# Mutants of an antibody Fv against an HTH merR-type domain-containing protein

The target is an HTH merR-type domain-containing protein from Streptosporangiales.

Target sequence: MSSLPIDDSQAALYTVGQVAAMLSVQQAFLRRLDEHEVVSPRRSPGGQRRYSRHEITLVQYVVRLTDEGMTLAAIRRILELEGELRVAHRRIAELEAELGQASRRRSTR

Starting Fv (heavy chain H: and light chain L:, each numbered sequentially): VH: QVQLVQSGAEVKKPGASVKVSCKASGYIGDLSSIHWVRQAPGQGLEWMGYIFPEFGLIKYNEKFKGKATMTSDTSASTAYMELSSLRSDDTAVYYCARLDFDPWSARIYWGQGTTVTVSS VL: DIVMTQSPSTLSASVGDRVTITCKASQSDIDNLAWYQQKPGKAPKLLISDISSLESGVPSRFSGSGSGTEFTLTISSLQPDDFATYFCQQNYLGPWTFGQGTKLEIK

Predicted starting complex, target first:
């Protein structure tokens, strides 16, 4: 078996208690991040929050921003803008590739 | 089962440094933290800090900031703790402890301890 | 910072006795508390995790209980092998914190 769930950074494996212990934060803080839609983990069939490794990294980033004095509302907005920027950069790269491909077609005629 | 094997006992003079190693064997999972705990003669257990290589995290007990430096070599499954500017009150047994984070695991594995003796 | 305070510091008892060791936390948000046994020259041995979960291979005469700020380790019928020092530990919240230890001695 070459692809285990533990190898997938998006797989939702870890409980709120585990993440709290990993990052030295209170479980209540993690629940508040979910309530404010800053970090919203998937739920297990039993209703328990399950975090992926990616989401744990995101929580780590959020903790740093709160230590800098940011409100959760500000952090949510920053995360939204960063996501929008990533989408825009990906679209720019796609368009640049399309322009390069169209130029090559004209040159080879 | 995970087994932790620490480096051997050390005798040092004041002002020297020492680096204690903690090698894991029988390892399976990737998400674990390595904690360091000291026990001075006749005393209780004192947490020094942890290193969590997967997330690039190191957290020290404030008492040991500047005294202890924790590092790891994940390719060798080995954690290290270096103590600098040794004093006689640094004489203790130093344990590493591994905390594994699996969905159902609360497993803590202890090394056998490394005795560091600081004497003139 | 969480402070874990054990009582008593030393306990003298005889084989067959029922003994209880108490660990008191300075805060009420203890989600997982552990108990360890340590013999001279040896690493701590985990007995109980998550307040009351007995570790594999640990005799059933050991039990743990508690909630809020007060937790207990009970040995129902003391055996010669049980004379050791016992520690509680809070885990998964901030820095790990150990109780100062309870030395259980033969009377």
């Amino acid at each position: 078996m070459s692809s285990l769930p533990i190898d997938d950074s998006q797989a939702a494996l870890y409980t709120v208690g585990q993440v709290a212990a990993m990052l030295s934060v209170q479980q209540a803080f993690l629940r508040r991040l979910d309530e404010h839609e800053v970090v919203s983990p998937r739920r297990s069939p039993g209703g328990q929050r399950r975090y992926s490794r990616h989401e744990i990294t995101l929580v780590q980033y959020v903790v740093r921003l709160t230590d800098e004095g940011m409100t959760l509302a500000a952090i949510r907005r920053i995360l939204e803008l960063e996501g929008e920027l990533r989408v825009a950069h990906r679209r720019i790269a796609e368009l640049e590739a399309e322009l390069g491909q169209a130029s090559r077609r004209r040159s080879t005629r | 089962q995970v087994q932790l094997v620490q480096s051997g006992a050390e005798v040092k003079k004041p002002g020297a440094s020492v680096k204690v190693s903690c090698k894991a064997s029988g390892y399976i999972g990737d998400l674990s933290s390595i904690h360091w705990v000291r026990q001075a003669p006749g005393q209780g257990l004192e947490w020094m800090g942890y290193i969590f290589p997967e997330f690039g995290l190191i957290k020290y007990n404030e008492k040991f900031k500047g005294k202890a430096t924790m590092t790891s070599d994940t390719s060798a499954s080995t954690a290290y703790m270096e103590l600098s500017s040794l004093r006689s009150d640094d004489t203790a047994v130093y344990y590493c402890a591994r905390l594994d984070f699996d969905p159902w695991s609360a497993r803590i594995y202890w090394g056998q301890g490394t005795t560091v003796t600081v004497s003139s | 910072d969480i402070v874990m305070t054990q009582s008593p510091s030393t306990l003298s008892a005889s084989v067959g006795d029922r003994v209880t060791i108490t660990c008191k936390a300075s805060q009420s948000d203890i989600d997982n508390l552990a108990w360890y046994q340590q013999k001279p020259g040896k690493a701590p041995k985990l007995l109980i995790s998550d307040i009351s979960s007995l570790e594999s291979g640990v005799p059933s005469r050991f039990s743990g209980s508690g909630s809020g700020t007060e937790f207990t380790l009970t040995i129902s019928s003391l055996q010669p092998d049980d004379f050791a020092t016992y520690f509680c530990q809070q885990n998964y919240l901030g820095p790990w914190t150990f109780g100062q230890g309870t030395k259980l001695e033969i009377k």

All structures and binding outcomes here are predictions from a modelled interface, not measurements.

## H:F101I

H:F101I is predicted to bind more weakly than the starting design, which remains the incumbent. In CDR-H3, H:Phe101 lies against target Gln18, Ala21 and Met22, whereas the mutant has no reliable placement. The smaller, branched isoleucine probably cannot cover this helical patch as the flat ring does.

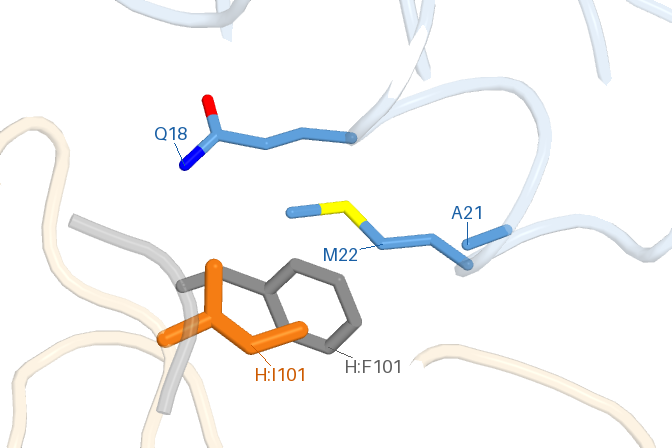
H:F101I beside target Gln18, Ala21 and Met22, with the old side chain gray, the new one orange and target residues blue. Here and below, any dashes link polar atoms that lie close in one sampled model; the discussion ignores those that don't recur across predictions.

## H:F52N

The modelled interaction gets weaker with H:F52N, and the mutation is dropped. H:Phe52 of CDR-H2 rests on target Met22; with asparagine, the binding mode is uncertain. A short polar amide is likely a poor partner for nonpolar methionine.

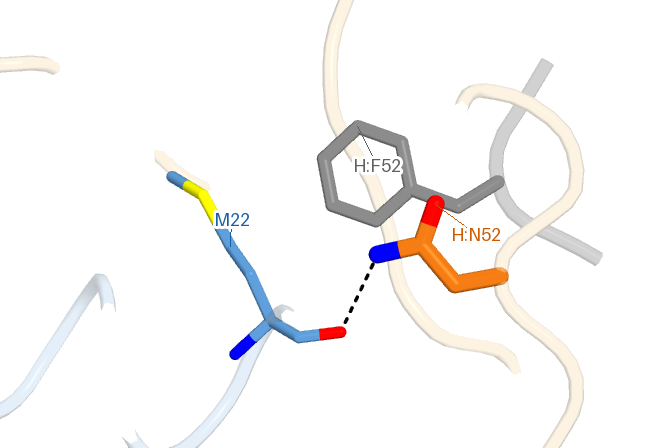
H:F52N beside target Met22.

## H:F55A

H:F55A scores far below the incumbent and is discarded. H:Phe55, in CDR-H2, contacts target Ile56 and hydrogen-bonds through its backbone to target Gln60. The mutant cannot be placed with confidence. Alanine retains the backbone groups, so the missing ring is the likely cause.

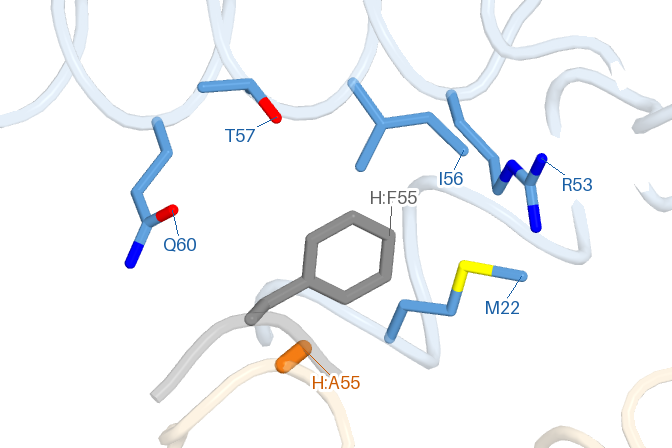
H:F55A laid onto the incumbent's pose, with target Met22, Arg53, Ile56, Thr57 and Gln60.

## L:D31T

L:D31T is predicted to be harmless, but brings no gain and is not kept. The hydrogen bond from CDR-L1 L:Asp31 to target Gln27 gives way to a glancing contact, suggesting that this bond contributes little.

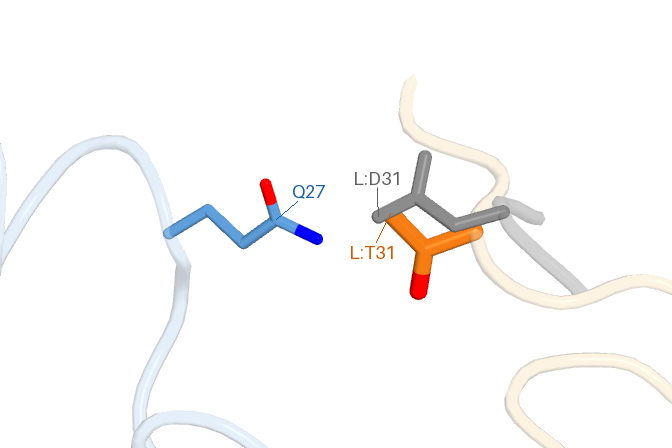
L:D31T beside target Gln27.

## H:L31I

H:L31I is predicted to be very harmful, so leucine stays. H:Leu31 of CDR-H1 sits against target Tyr14 and Arg53, and the mutant lacks a dependable pose. Isoleucine is equally large but branches closer to the backbone, which points to a requirement for shape as well as hydrophobicity.

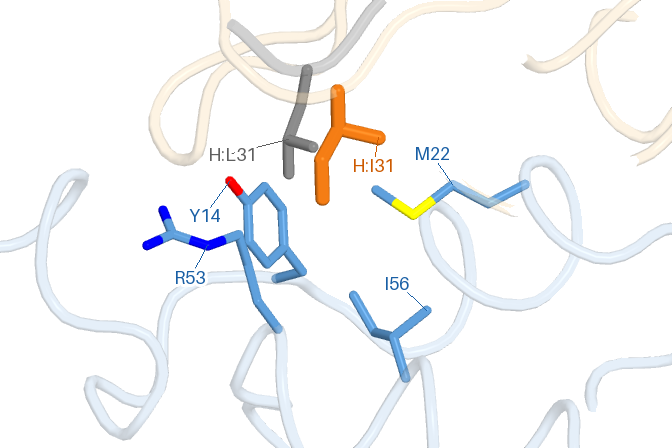
H:L31I with target Tyr14, Met22, Arg53 and Ile56.

## H:F101D

Predicted binding is far weaker with H:F101D, and the incumbent stands. No reliable arrangement replaces the ring's contacts with target Gln18, Ala21 and Met22. Aspartate fares worse than isoleucine, plausibly because it both removes nonpolar surface and brings charge to a largely hydrophobic patch.

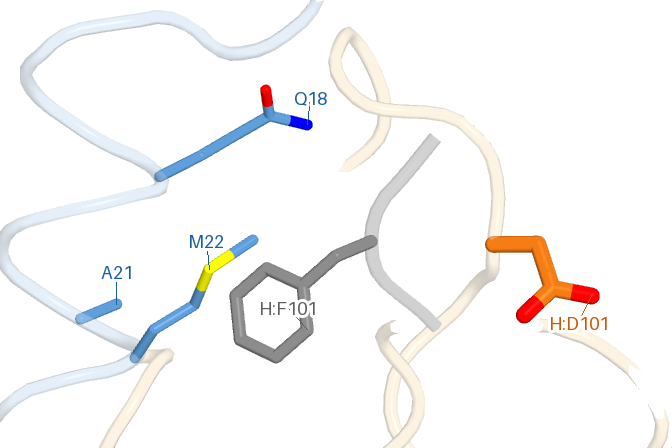
H:F101D laid onto the incumbent's pose, with target Gln18, Ala21 and Met22.

## H:A106S

H:A106S is predicted to bind more tightly and becomes the incumbent. H:Ala106 in CDR-H3 has no consistent target contact, while serine hydrogen-bonds to target Gln18. The hydroxyl probably helps by giving that amide a partner with little added bulk.

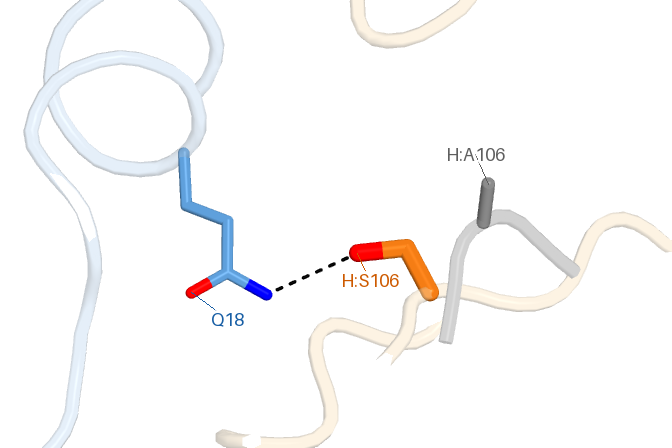
H:A106S beside target Gln18.

## H:W104E

H:W104E scores above the incumbent and is carried forward. H:Trp104 of CDR-H3 only grazes target Arg50, and glutamate makes no persistent contact in this model. The bond from L:Asp31 to target Gln27 also disappears. A negative charge may suit the nearby arginine, but the contacts do not explain the gain.

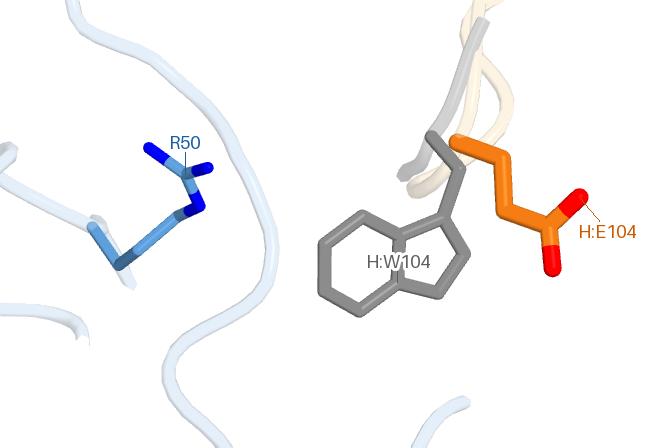
H:W104E beside target Arg50.

## H:P103F

The modelled interaction is essentially unchanged by H:P103F, so proline remains. H:Pro103 in CDR-H3 meets target Ile6 and Leu13, whereas phenylalanine keeps only Leu13. A larger nonpolar side chain appears to offer no advantage here.

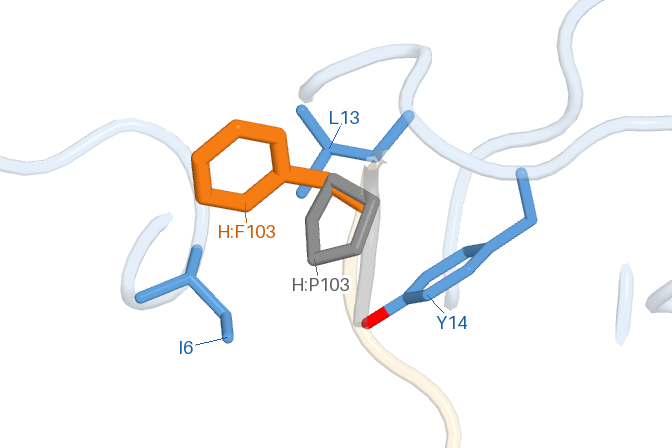
H:P103F with target Ile6, Leu13 and Tyr14.

## H:D102A

H:D102A scores level with the incumbent and is not adopted. This CDR-H3 position hydrogen-bonds to target Gln18 through its backbone with either residue, which may explain why the carboxylate is dispensable. New contacts of H:Glu104 with target Thr15 and L:Tyr92 with target Gln26 bring no net benefit.

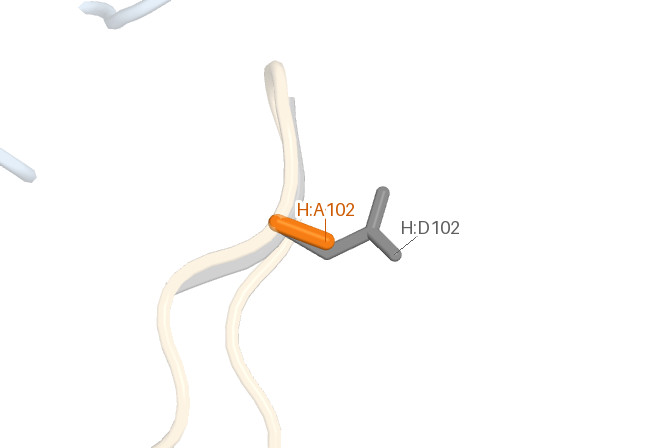
H:D102A, with no target residue close enough to draw.

## L:Y92S

L:Y92S is predicted to be helpful and joins the incumbent. In CDR-L3, tyrosine brushes target Ala20, while serine lightly touches target Val25 and Gln26. Elsewhere, H:Glu104 gains contact with target Thr15 and L:Asp31 with target Gln27, and H:Tyr50 loses its hydrogen bond to target Ser24. Serine's own contacts are slight, so the benefit may come from the loops settling differently without the bulky ring.

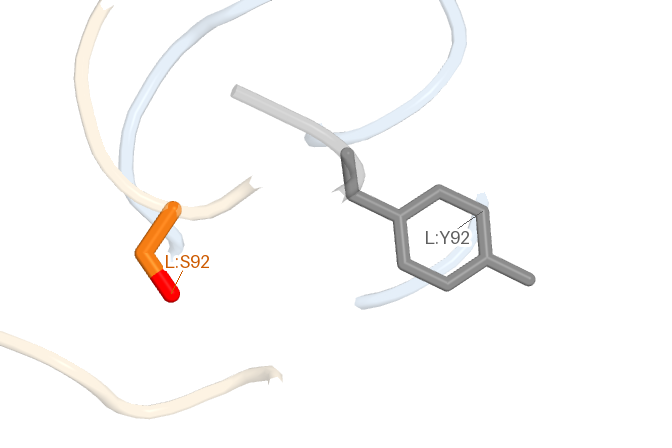
L:Y92S, with the old binder laid onto the new pose and no target residue close enough to draw.

## L:N91Y and L:G94A

With L:N91Y and L:G94A together, the modelled interaction gets stronger, and both CDR-L3 mutations are kept. L:Tyr91 skims target Ala21, where asparagine has no stable contact. L:Ala94 turns glycine's marginal contact with target Ser24 into a backbone hydrogen bond.

H:Asp30 also gains a salt bridge to target Arg53, and hydrogen bonds form from H:Lys59 to target Ser24 and from L:Gln27 to target Gln26. The packing of H:Glu104 against target Thr15 and of L:Asp31 against target Gln27 is lost. The added polar bonds may account for the gain, but neither mutation can be credited alone.

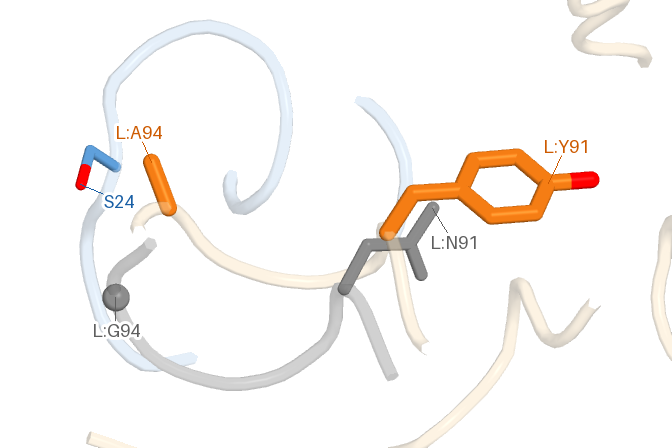
L:G94A and L:N91Y with target Ser24, the old binder laid onto the new pose.

## H:F55G and H:S106G

The mutant carrying H:F55G and H:S106G is predicted to bind far more weakly and is rejected. H:Gly55 trades the contacts with target Ile56 and Gln60 for a backbone hydrogen bond to target Arg64, and H:Gly106 loses the bond to target Gln18.

Neighbouring contacts shift too. The H:Tyr50 hydrogen bond moves from the backbone of target Met22 to that of Leu23, and H:Phe52 gains target Leu23 and Gln60. H:Leu57 leaves target Leu23, and H:Lys59 loses its bond to target Ser24. The earlier single mutants suggest that both mutations could contribute, in unknown shares.

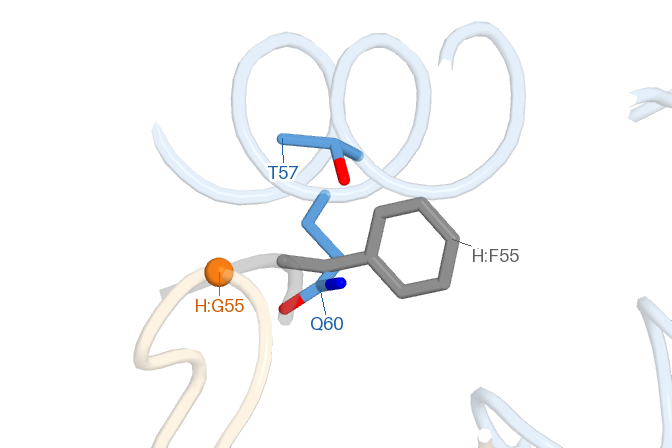
H:F55G with target Thr57 and Gln60, the old binder laid onto the new pose.

## H:E104Q

H:E104Q is predicted to be neutral, and glutamate stays. In the current incumbent, H:Glu104 lies against target Arg50, forms a salt bridge with it, and makes a backbone hydrogen bond to target Gln18. Glutamine loses only the salt bridge, adding contact with target Thr15 and a hydrogen bond to the backbone of target Leu13. Either these compensate or the charge matters little.

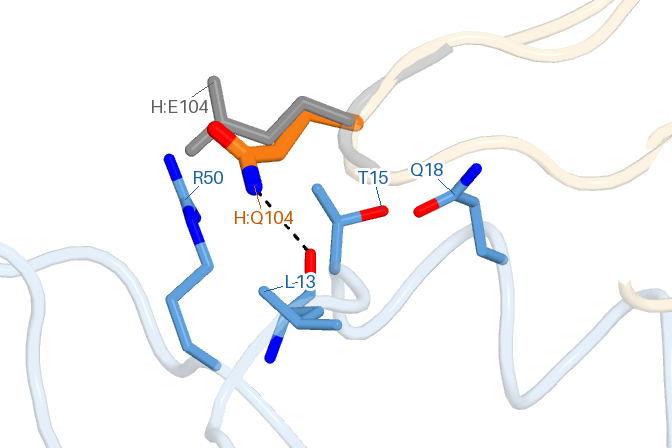
H:E104Q with target Leu13, Thr15, Gln18 and Arg50.

## H:F52D

H:F52D scores far below the incumbent and is set aside. Without the ring against target Met22, the complex again has no trustworthy pose. The penalty exceeds that of asparagine, consistent with the extra cost of burying a charge beside methionine.

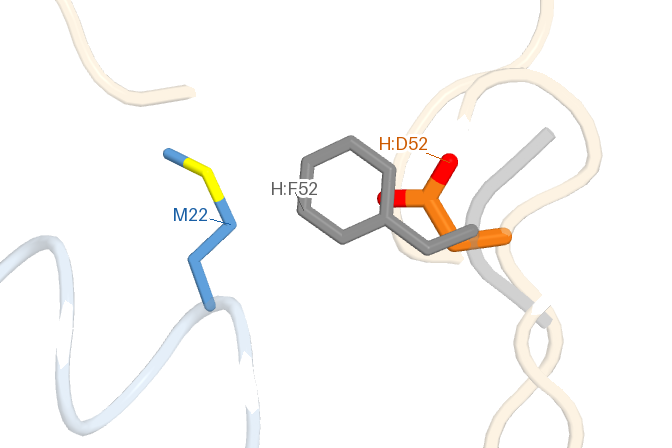
H:F52D beside target Met22.

## H:P103L and H:S105D

Together, H:P103L and H:S105D leave predicted binding about the same, and neither is kept. H:Pro103 contacts target Leu13 and the backbone of H:Ser105 bonds to target Gln18, whereas both replacements merely graze Gln18. The H:Asp30 salt bridge to target Arg53 and the H:Leu31 contact with target Met22 also vanish. The contacts do not explain why these losses are tolerated.

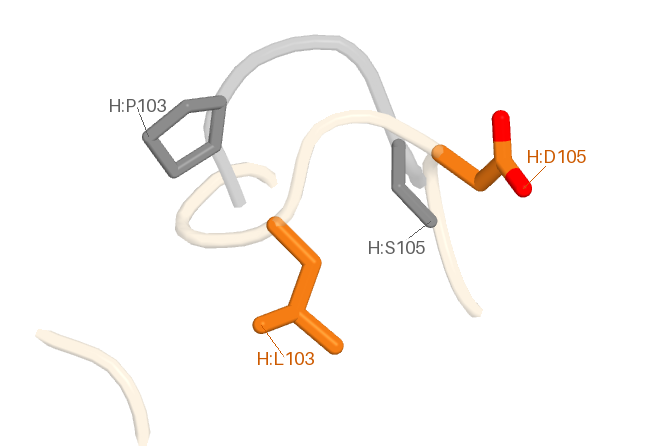
H:P103L and H:S105D, with the old binder laid onto the new pose and no target residue close enough to draw.

## L:Q27L

L:Q27L scores on a par with the incumbent, which is retained. L:Gln27 in CDR-L1 hydrogen-bonds to target Gln26, while leucine only just reaches it. This bond, too, seems to add little.

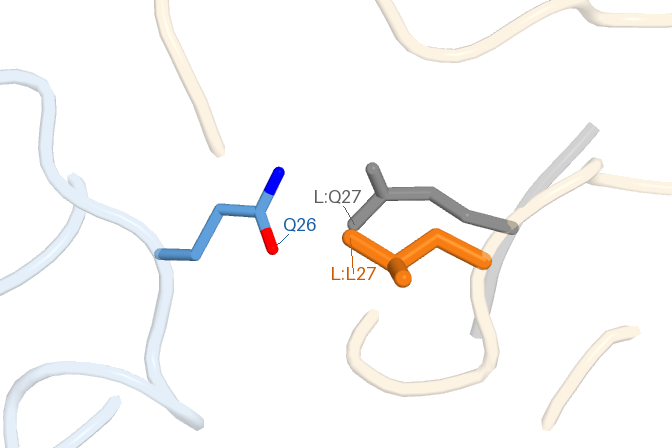
L:Q27L beside target Gln26.

## H:W104E, H:A106S, L:N91Y, L:Y92S and L:G94A

The best design carries these five mutations. It is predicted to bind far more tightly than the start, with a confidently modelled interface.

Final Fv: VH: QVQLVQSGAEVKKPGASVKVSCKASGYIGDLSSIHWVRQAPGQGLEWMGYIFPEFGLIKYNEKFKGKATMTSDTSASTAYMELSSLRSDDTAVYYCARLDFDPESSRIYWGQGTTVTVSS VL: DIVMTQSPSTLSASVGDRVTITCKASQSDIDNLAWYQQKPGKAPKLLISDISSLESGVPSRFSGSGSGTEFTLTISSLQPDDFATYFCQQYSLAPWTFGQGTKLEIK

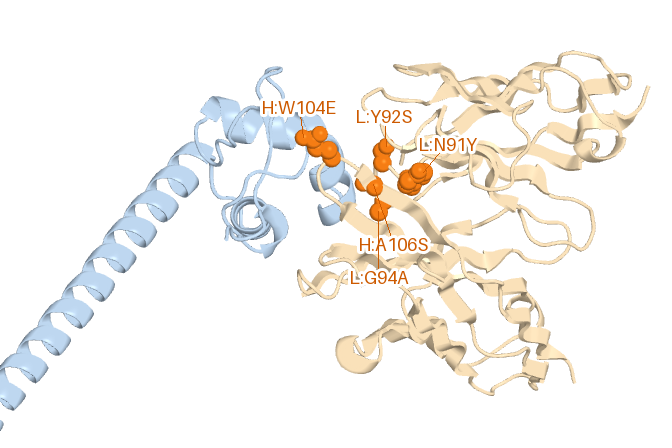
The final complex, with the target pale blue, the binder pale orange and side chains that differ from the start as orange spheres.

For this target, the predictions favor a closely fitted hydrophobic core: aromatic H:Phe52 and H:Phe101 at target Met22, H:Phe55 at target Ile56, and H:Leu31 at target Tyr14 and Arg53. Around it, they favor a small hydroxyl side chain, H:Ser106, for target Gln18, and glutamate or glutamine at H:104 near target Arg50. In CDR-L3, they prefer the small L:Ser92, along with L:Tyr91 and L:Ala94 as a pair.

Positions H:102, H:103, H:105, L:27 and L:31 tolerate the replacements tried, even where a hydrogen bond is lost. The changes to avoid, on these predictions, lie in the core: shrinking its rings, replacing them with polar or especially acidic side chains, or altering the branching of H:Leu31.